Swapping side chains on a minibinder for a Streptomyces Knr4/Smi1-like protein

A surface rich in arginine and histidine offers a binder both charges to pair with and flat groups to lean against. Salt bridges must compete with water, however, so adding charge is no guarantee of a better fit. This was the problem posed by a site, made largely of loops, on a Knr4/Smi1-like domain-containing protein from Streptomyces.

Target sequence: MTPDPLLLRALIDASPLIDGLPGGAPGEWIAAAEATVGPLPASYRWWLGTYRAGRVGVGVLADVAPPPHHDDTVEDITAGWRRADQDRLWFCAESDGGGDRYGFALDRSRGAEYEIVRRDPWTGEEEPFADTFAGFLTVCAARESGFRDGPVPDLARLWRTAPGVRLGNGTTVYGPHVLTARNTAHRVRDRAPHWTLVGDDGAGHGYLTRHHGRDRTSVYRADLGALDGDAAATGERVTGDLVAWLSGLSELSDPA

Starting binder, a helical design of 82 residues: SRREDQRARYLYEDLVDAAYDVAEELIDRGGEGGKLAKALKQQLQTIVEELFRAGDEIAFAKAMIPRLREILAELREILAAS

Predicted structure:
């Protein structure tokens, strides 16, 4: 699924962890960087055009400013580019004692995006971190909110790509910046304490999954005005795979 | 530290998940092991509900780690015997 810029803006606005430079980079700076390193991923281009550079926690995000505008204390996205390192494009470096780096895996494209890897500079070991730059920001915000990867498996998978989903048919699945507030607003911890409200249809129904147990992937649709302790007993099961279901709804809701 | 608190909160979740997984397998198998696992699952459910009522979720999660380890160990013993 393609990250929604409006949801990404809302995530960034709601997250004190993410600190950008409003106003963005001039388009000619972005174009010059792309002439050097090839196409930049769509959600990262959006970030560059909107915020340019900044920080995510202890992570310092790279910039695209050419001389004389380049700040020597901030990495230029093109400065580390090498023919031998064409598999990775490093956009973030942690400034704490760990020094981890985050980069686009240029050999693992996802449409107009690249997967994100985290590299330990001491050992050189890499691990997958997110599926898009928007997902990188989302996962970082989720961890700051106390949701390691996500509160349930299917949100954890979704958040690696995007800070939630809002479909044309009114279906919404929450990002980490709104999940707690929505669950609080509907008193889910009181009314259905073993369930998480992961989304809604904008028409009085919620989508719920179990916190724990062997079946945390079945999604039940229930009346938000009449939630009770067991959404499986009173609701309707709509899918066993939230992400696949959203992809299917997106195709139906947005015909060309 | 904040990193230590995050690790403790994650360990809490991992223990709850592992215990739920074993308990539900035993409940599906039924018998005496299933009855014992149902009682232990009820204790897990109570712990989860109490976490939501705690004023400090991280402090509560830290305090519950030893009990969650005991529940998981007991569930694994029941599974091994079944």
């Amino acid at each position: 699924m393609t990250p929604d810029p409006l949801l990404l803006r809302a995530l960034i606005d709601a997250s004190p962890l993410i600190d950008g430079l409003p106003g963005g980079a001039p388009g000619e700076w972005i174009a010059a960087a792309e002439a050097t390193v090839g196409p930049l991923p769509a959600s990262y281009r959006w970030w560059l055009g909107t915020y340019r550079a900044g920080r995510v926690g202890v992570g310092v995000l790279a910039d695209v400013a050419p001389p004389p505008h380049h700040d020597d204390t901030v990495e230029d996205i093109t400065a580390g580019w090498r023919r031998a390192d064409q598999d990775r494009l490093w956009f973030c470096a942690e400034s704490d004692g760990g020094g981890d780096r985050y980069g686009f895996a240029l050999d693992r494209s996802r449409g107009a995006e690249y997967e994100i890897v985290r590299r330990d500079p001491w050992t050189g070991e890499e691990e997958p971190f997110a599926d898009t730059f928007a997902g990188f920001l989302t996962v970082c915000a989720a961890r700051e909110s106390g949701f390691r990867d996500g509160p349930v498996p299917d949100l954890a998978r979704l958040w690696r790509t995007a800070p939630g989903v809002r479909l044309g048919n009114g279906t919404t699945v929450y990002g980490p910046h709104v999940l707690t507030a929505r669950n609080t607003a509907h008193r889910v911890r009181d009314r259905a304490p073993h369930w998480t409200l992961v989304g809604d249809d904008g028409a009085g129904h919620g989508y719920l999954t179990r916190h724990h147990g062997r079946d945390r992937t079945s999604v039940y649709r229930a009346d938000l005005g009449a939630l009770d302790g067991d959404a499986a007993a009173t609701g309707e099961r709509v899918t066993g795979d939230l992400v696949a279901w959203l992809s299917g709804l997106s195709e139906l809701s947005d015909p060309a | 530290s904040r990193r230590e608190d995050q690790r403790a909160r994650y360990l809490y979740e991992d223990l709850v998940d592992a215990a739920y997984d074993v308990a539900e397998e035993l409940i599906d198998r039924g018998g005496e092991g299933g009855k014992l696992a149902k009682a232990l699952k009820q204790q897990l459910q109570t712990i989860v509900e109490e976490l939501f009522r705690a004023g400090d979720e991280i402090a509560f999660a830290k305090a519950m780690i030893p009990r969650l380890r005991e529940i998981l160990a007991e569930l694994r013993e029941i599974l091994a015997a079944s």

All structures and binding outcomes here were predicted by computer, and none was measured.

The first trial combined Glu13→Leu and Val16→Thr in the binder's first helix. Glu13 had grazed the target's His212, and Val16 had rested against it. The variant was predicted to be a severely compromised binder. It could not be placed reliably on the target, leaving no contacts to show which swap was responsible.

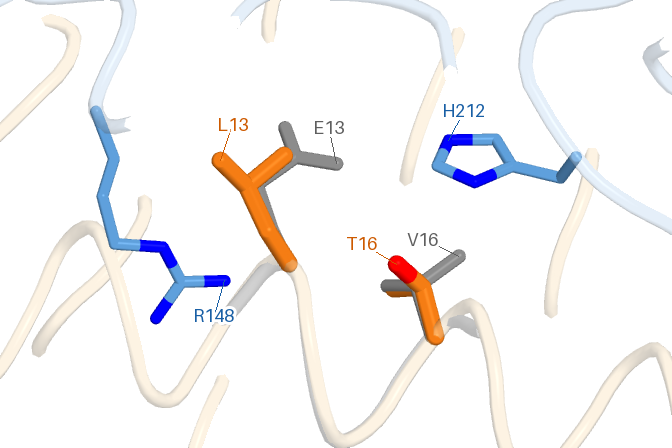
Glu13→Leu and Val16→Thr laid onto the earlier pose near Arg148 and His212, with old side chains gray, new ones orange and target residues blue. Only one of the repeated predictions is pictured each time, with dashes for its possible hydrogen bonds; the text counts only contacts that most of the models share.

The second trial made Asp17→Asn. The aspartate had formed a hydrogen bond with the target's His212 and a salt bridge with its Arg216. The model expected improved binding, and this became the best design so far. Asn17 only brushed the target's His211, His212 and Arg216, while the binder's Val48 settled against His212. A neutral amide may be cheaper to shield from water than a carboxylate, although the contacts alone did not explain the gain.

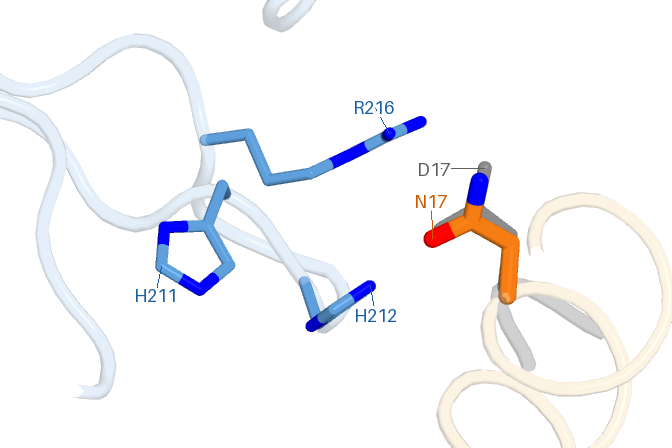
Asp17→Asn beside the target's His211, His212 and Arg216.

The third trial paired Val16→Ile with Ala37→Gly. Val16 had leaned on the target's His212, while Ala37, in the second helix, had no lasting contact. The target was predicted to find this variant a tighter partner, and both swaps were carried forward with Asn17. Ile16 touched His212 only lightly, Gly37 remained out of contact, and the binder's Val48 lost its hold on His212. Nothing here accounted for the improvement, and neither swap could be credited alone.

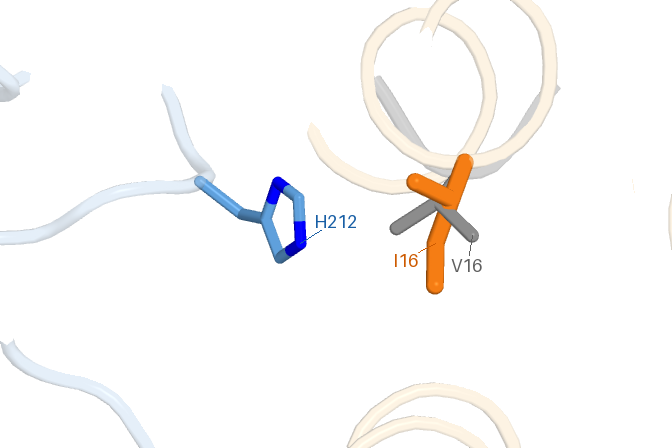
Val16→Ile next to the target's His212.

The fourth trial tested Gln6→Leu with the reversal Ile16→Val. Gln6 had hydrogen-bonded to the backbone of the target's Glu144, and Ile16 had skimmed its His212. In the prediction, this binder roughly matched the best design so far, which was retained. Leu6 merely grazed the target's Arg143 and Gly146, while the binder's Val16 and Val48 both lay against His212 again. Either the hydrogen bond was worth little or the restored packing offset its loss.

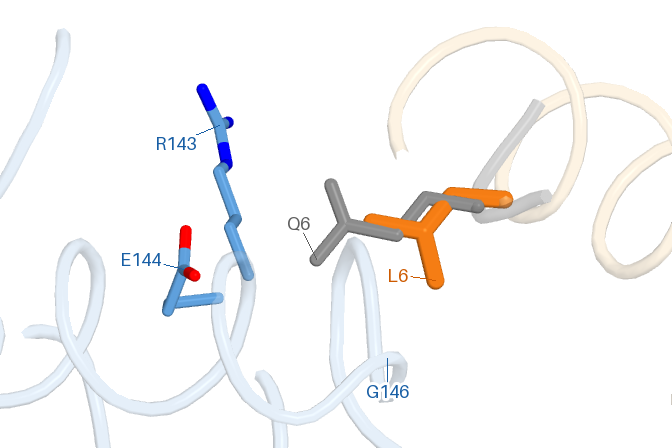
Gln6→Leu near the target's Arg143, Glu144 and Gly146.

The fifth trial made Phe52→Glu in the second helix, where the ring had lain against the target's Arg189, Pro193 and His211. The swap was predicted to be highly detrimental, and no dependable pose emerged. Even with an arginine nearby, this patch apparently suited a broad nonpolar side chain much better than a carboxylate.

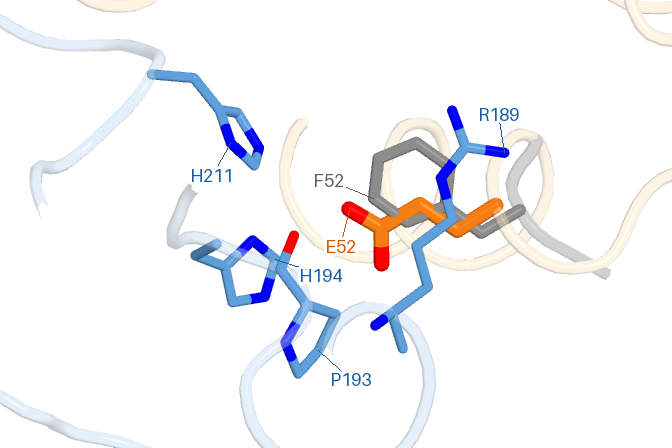
Phe52→Glu laid onto the earlier pose among the target's Arg189, Pro193, His194 and His211.

The sixth trial joined Glu24→Ser and Glu57→Asn. Glu24 had rested on the target's Gly213 and Arg214, hydrogen-bonding with the latter, and Glu57, in the third helix, had formed a salt bridge with its Arg189. The variant was judged likely to bind far worse, and its position on the target was uncertain. Both replacements were shorter and uncharged, so lost reach or lost charge at either position could have mattered.

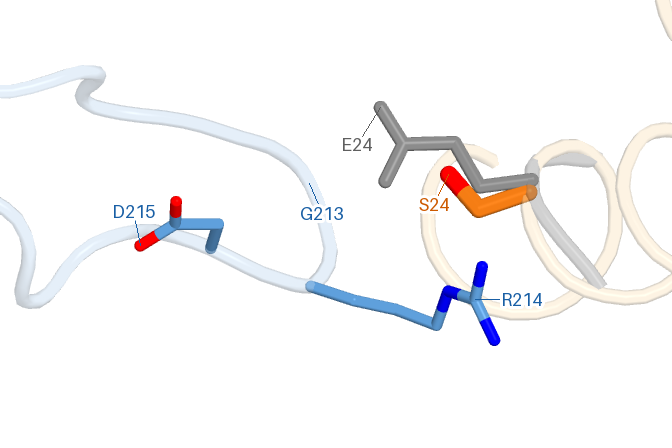
Glu24→Ser laid onto the earlier pose by the target's Gly213, Arg214 and Asp215.

The seventh trial made Gln42→Arg at a second-helix position with no persistent target contact. The variant behaved in the model much like the best design so far and was not adopted. Arg42 found no partner either, which probably explained the indifference.

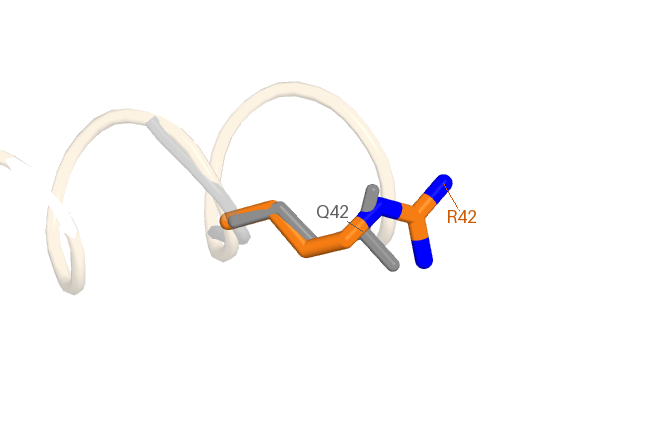
Gln42→Arg, with no target residue close enough to be drawn.

The eighth trial made Arg2→Tyr. The arginine had held the target's Glu144 through a salt bridge and a hydrogen bond to its backbone. The model expected essentially unaltered binding, so Arg2 stayed. Tyr2 hydrogen-bonded to both the backbone and side chain of Glu144, suggesting that a neutral donor could do this job about as well.

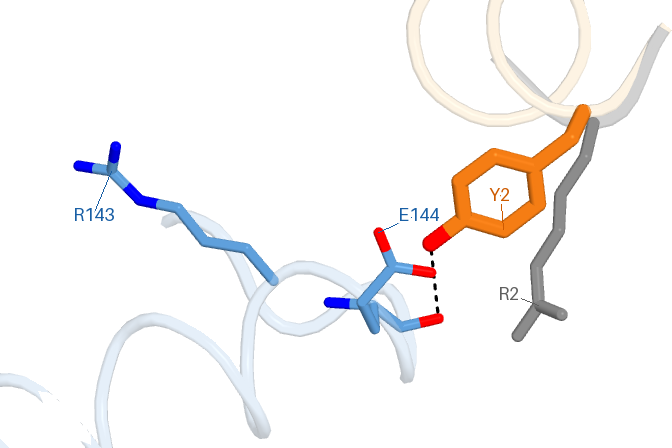
Arg2→Tyr beside the target's Arg143 and Glu144.

The ninth trial combined Asp14→Glu and Phe52→Gly. Asp14 had formed a salt bridge with the target's Arg148, and Phe52 had covered its Arg189, Pro193 and His211. The target was predicted to find this a far looser partner. Glu14 kept the charge but made no stable contact, and Gly52 scarcely reached Arg189. The binder's Val48 regained the target's His212, but that was presumably little compensation for a lost salt bridge and an uncovered patch.

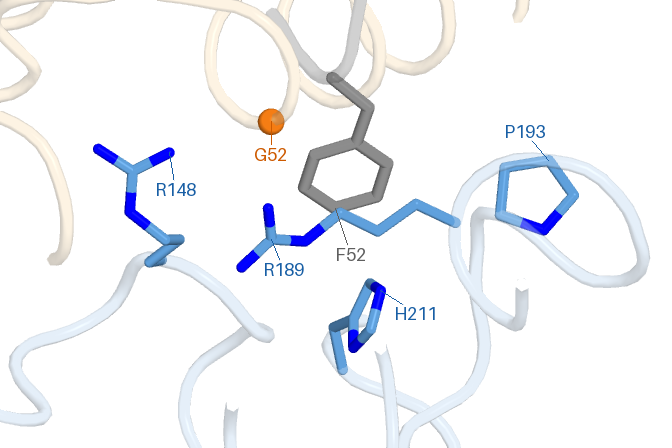
Phe52→Gly, with the target's Arg148, Arg189, Pro193 and His211.

The tenth trial paired Glu24→Arg with Glu49→Ala. Glu24 had lain along the target's Gly213 and Arg214, while Glu49 had pressed on its Pro193 and His194 and hydrogen-bonded to that histidine. This binder was predicted to fall far short of the best design so far, and it had no trustworthy pose. Arg24 may have been repelled by the target's Arg214, and alanine could not supply the hydrogen bond, but the effects could not be separated.

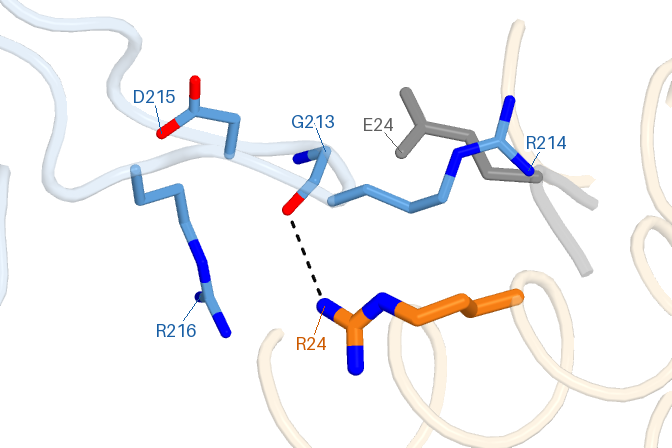
Glu24→Arg near the target's Gly213, Arg214, Asp215 and Arg216.

The eleventh trial brought back Gln6→Leu, now with Arg9→Lys. Gln6 had bonded to the backbone of the target's Glu144, and Arg9 had no regular partner. The pair was predicted to be beneficial and was carried forward in the new best design so far. Leu6 again just brushed the target's Arg143 and Gly146, while Lys9 hydrogen-bonded to the Gly146 backbone. That bond was a plausible source of the gain, though neither swap was tested alone.

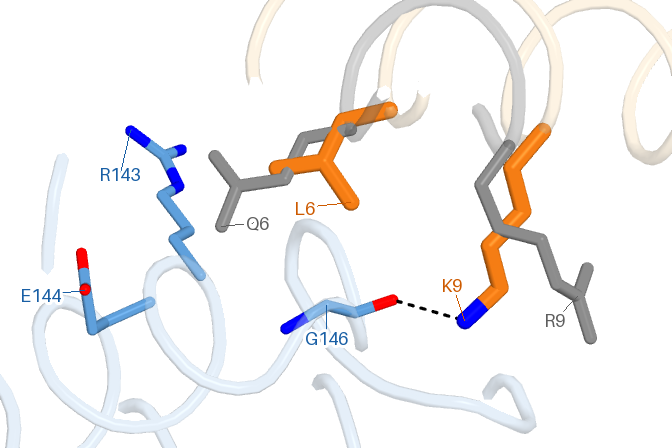
Gln6→Leu and Arg9→Lys near the target's Arg143, Glu144 and Gly146.

The twelfth trial made Lys9→Glu and Glu57→Leu. Lys9 had bonded to the backbone of the target's Gly146, and Glu57 had paired with its Arg189. The variant was judged likely to bind much worse, and no convincing complex formed in the model. Glutamate cannot normally donate a hydrogen bond and leucine cannot form a salt bridge, so both interactions were presumably forfeited.

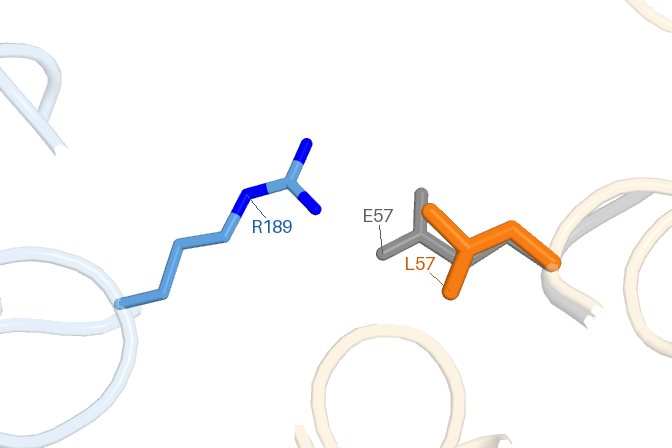
Glu57→Leu laid onto the earlier pose beside the target's Arg189.

The thirteenth trial combined Tyr20→Gln and Phe52→Met. Tyr20 had lain against the target's His212 and Gly213, and Phe52 against its Arg189, Pro193 and His211. The variant was modelled as a badly compromised binder, with no reliable placement. Losing an aromatic ring from each of two helices may have removed too much packing surface.

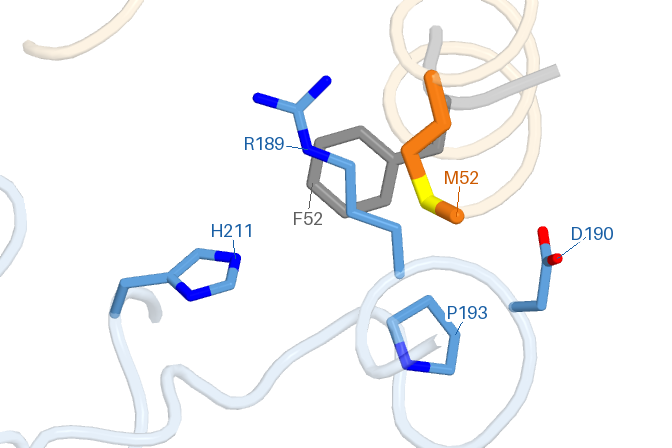
Phe52→Met with the target's Arg189, Asp190, Pro193 and His211.

The fourteenth trial repeated Phe52→Met, this time with Glu24→Trp. Phe52 had covered the same patch, and Glu24 had leaned on the target's Gly213 and Arg214, bonding to the Arg214 backbone. The model expected about the same binding, and the best design so far stood. Trp24 kept the packing without the hydrogen bond, and Met52 still covered the target's Arg189 and Pro193. The binder's Glu25 lost its salt bridge, while its Tyr10 and Val48 gained contacts. Methionine's acceptability here pointed to Tyr20→Gln as the likelier cause of the preceding loss, unless Trp24 was masking a cost.

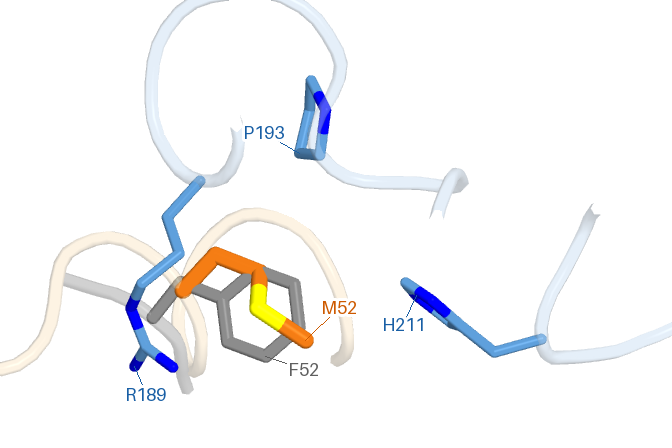
Phe52→Met against the target's Arg189, Pro193 and His211.

The fifteenth trial paired Tyr10→Asp with Glu57→Gln. Tyr10 had rested on the target's Arg148 and hydrogen-bonded to it through the backbone, and Glu57 had bridged to its Arg189. The target was predicted to find this a much looser partner. Asp10 still touched Arg148 but formed no salt bridge, and Gln57 lost contact. The binder's Val48 and Phe52 also slipped off the target's His194 and Pro193, respectively, hinting that the neighboring second helix had loosened.

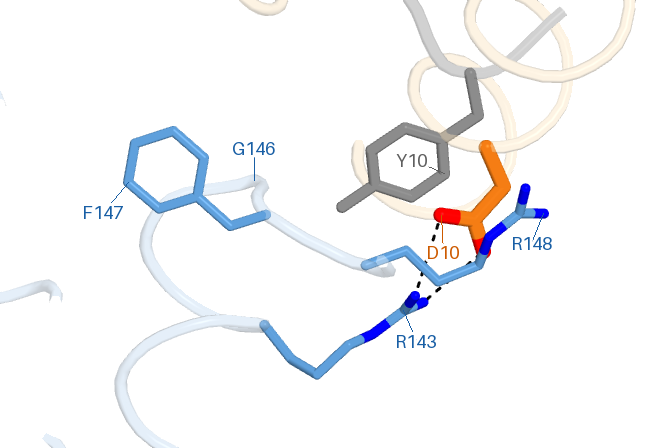
Tyr10→Asp near the target's Arg143, Gly146, Phe147 and Arg148.

The sixteenth trial made Glu49→Ser and Glu57→Asp. Glu49 had engaged the target's Pro193 and His194, and Glu57 its Arg189. This binder was predicted to underperform the best design so far by a wide margin, and its pose was unresolved. Both side chains were shortened, so reach may have mattered even where charge was preserved.

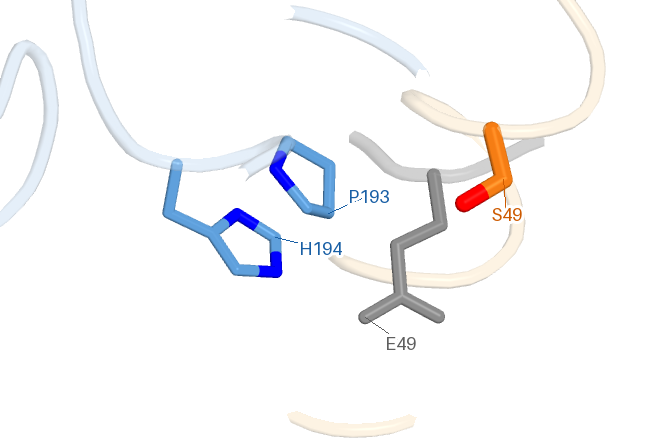
Glu49→Ser by the target's Pro193 and His194.

The best design overall came from the eleventh trial and carried Gln6→Leu, Arg9→Lys, Val16→Ile, Asp17→Asn and Ala37→Gly. It was predicted to bind far better than the starting design, with a confidently modelled interface in which Asn17 now hydrogen-bonded to the target's His212 and Arg216.

Final sequence: SRREDLRAKYLYEDLINAAYDVAEELIDRGGEGGKLGKALKQQLQTIVEELFRAGDEIAFAKAMIPRLREILAELREILAAS

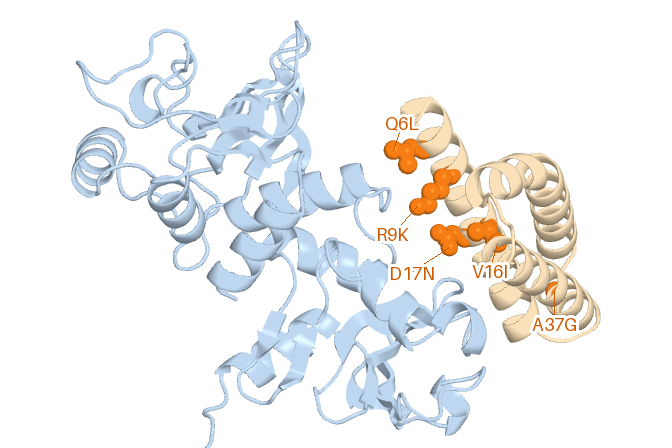
The final complex, with the target pale blue, the binder pale orange and the side chains that differ from the start as orange spheres.

Along the binder's first helix, the predictions favored hydrogen-bond donors at positions 2 and 9 for the backbone of the target's Glu144 and Gly146, and neutral asparagine over aspartate at position 17. The best design also kept Tyr10 and Asp14 against the target's Arg148, Tyr20 against its His212 and Gly213, and Glu25 and Asp28 paired with its Arg214. Position 24 appeared to accept either glutamate or tryptophan lying along that loop.

On the other helices, the predictions favored a large nonpolar side chain at position 52, phenylalanine or possibly methionine, and glutamates at positions 49 and 57 to reach the target's His194 and Arg189. Every variant that altered either glutamate fared far worse, although each carried a second swap. The changes to avoid were an acid at position 52 and, less certainly, shortening those glutamates, removing the ring at position 20 or stripping position 52 down to glycine.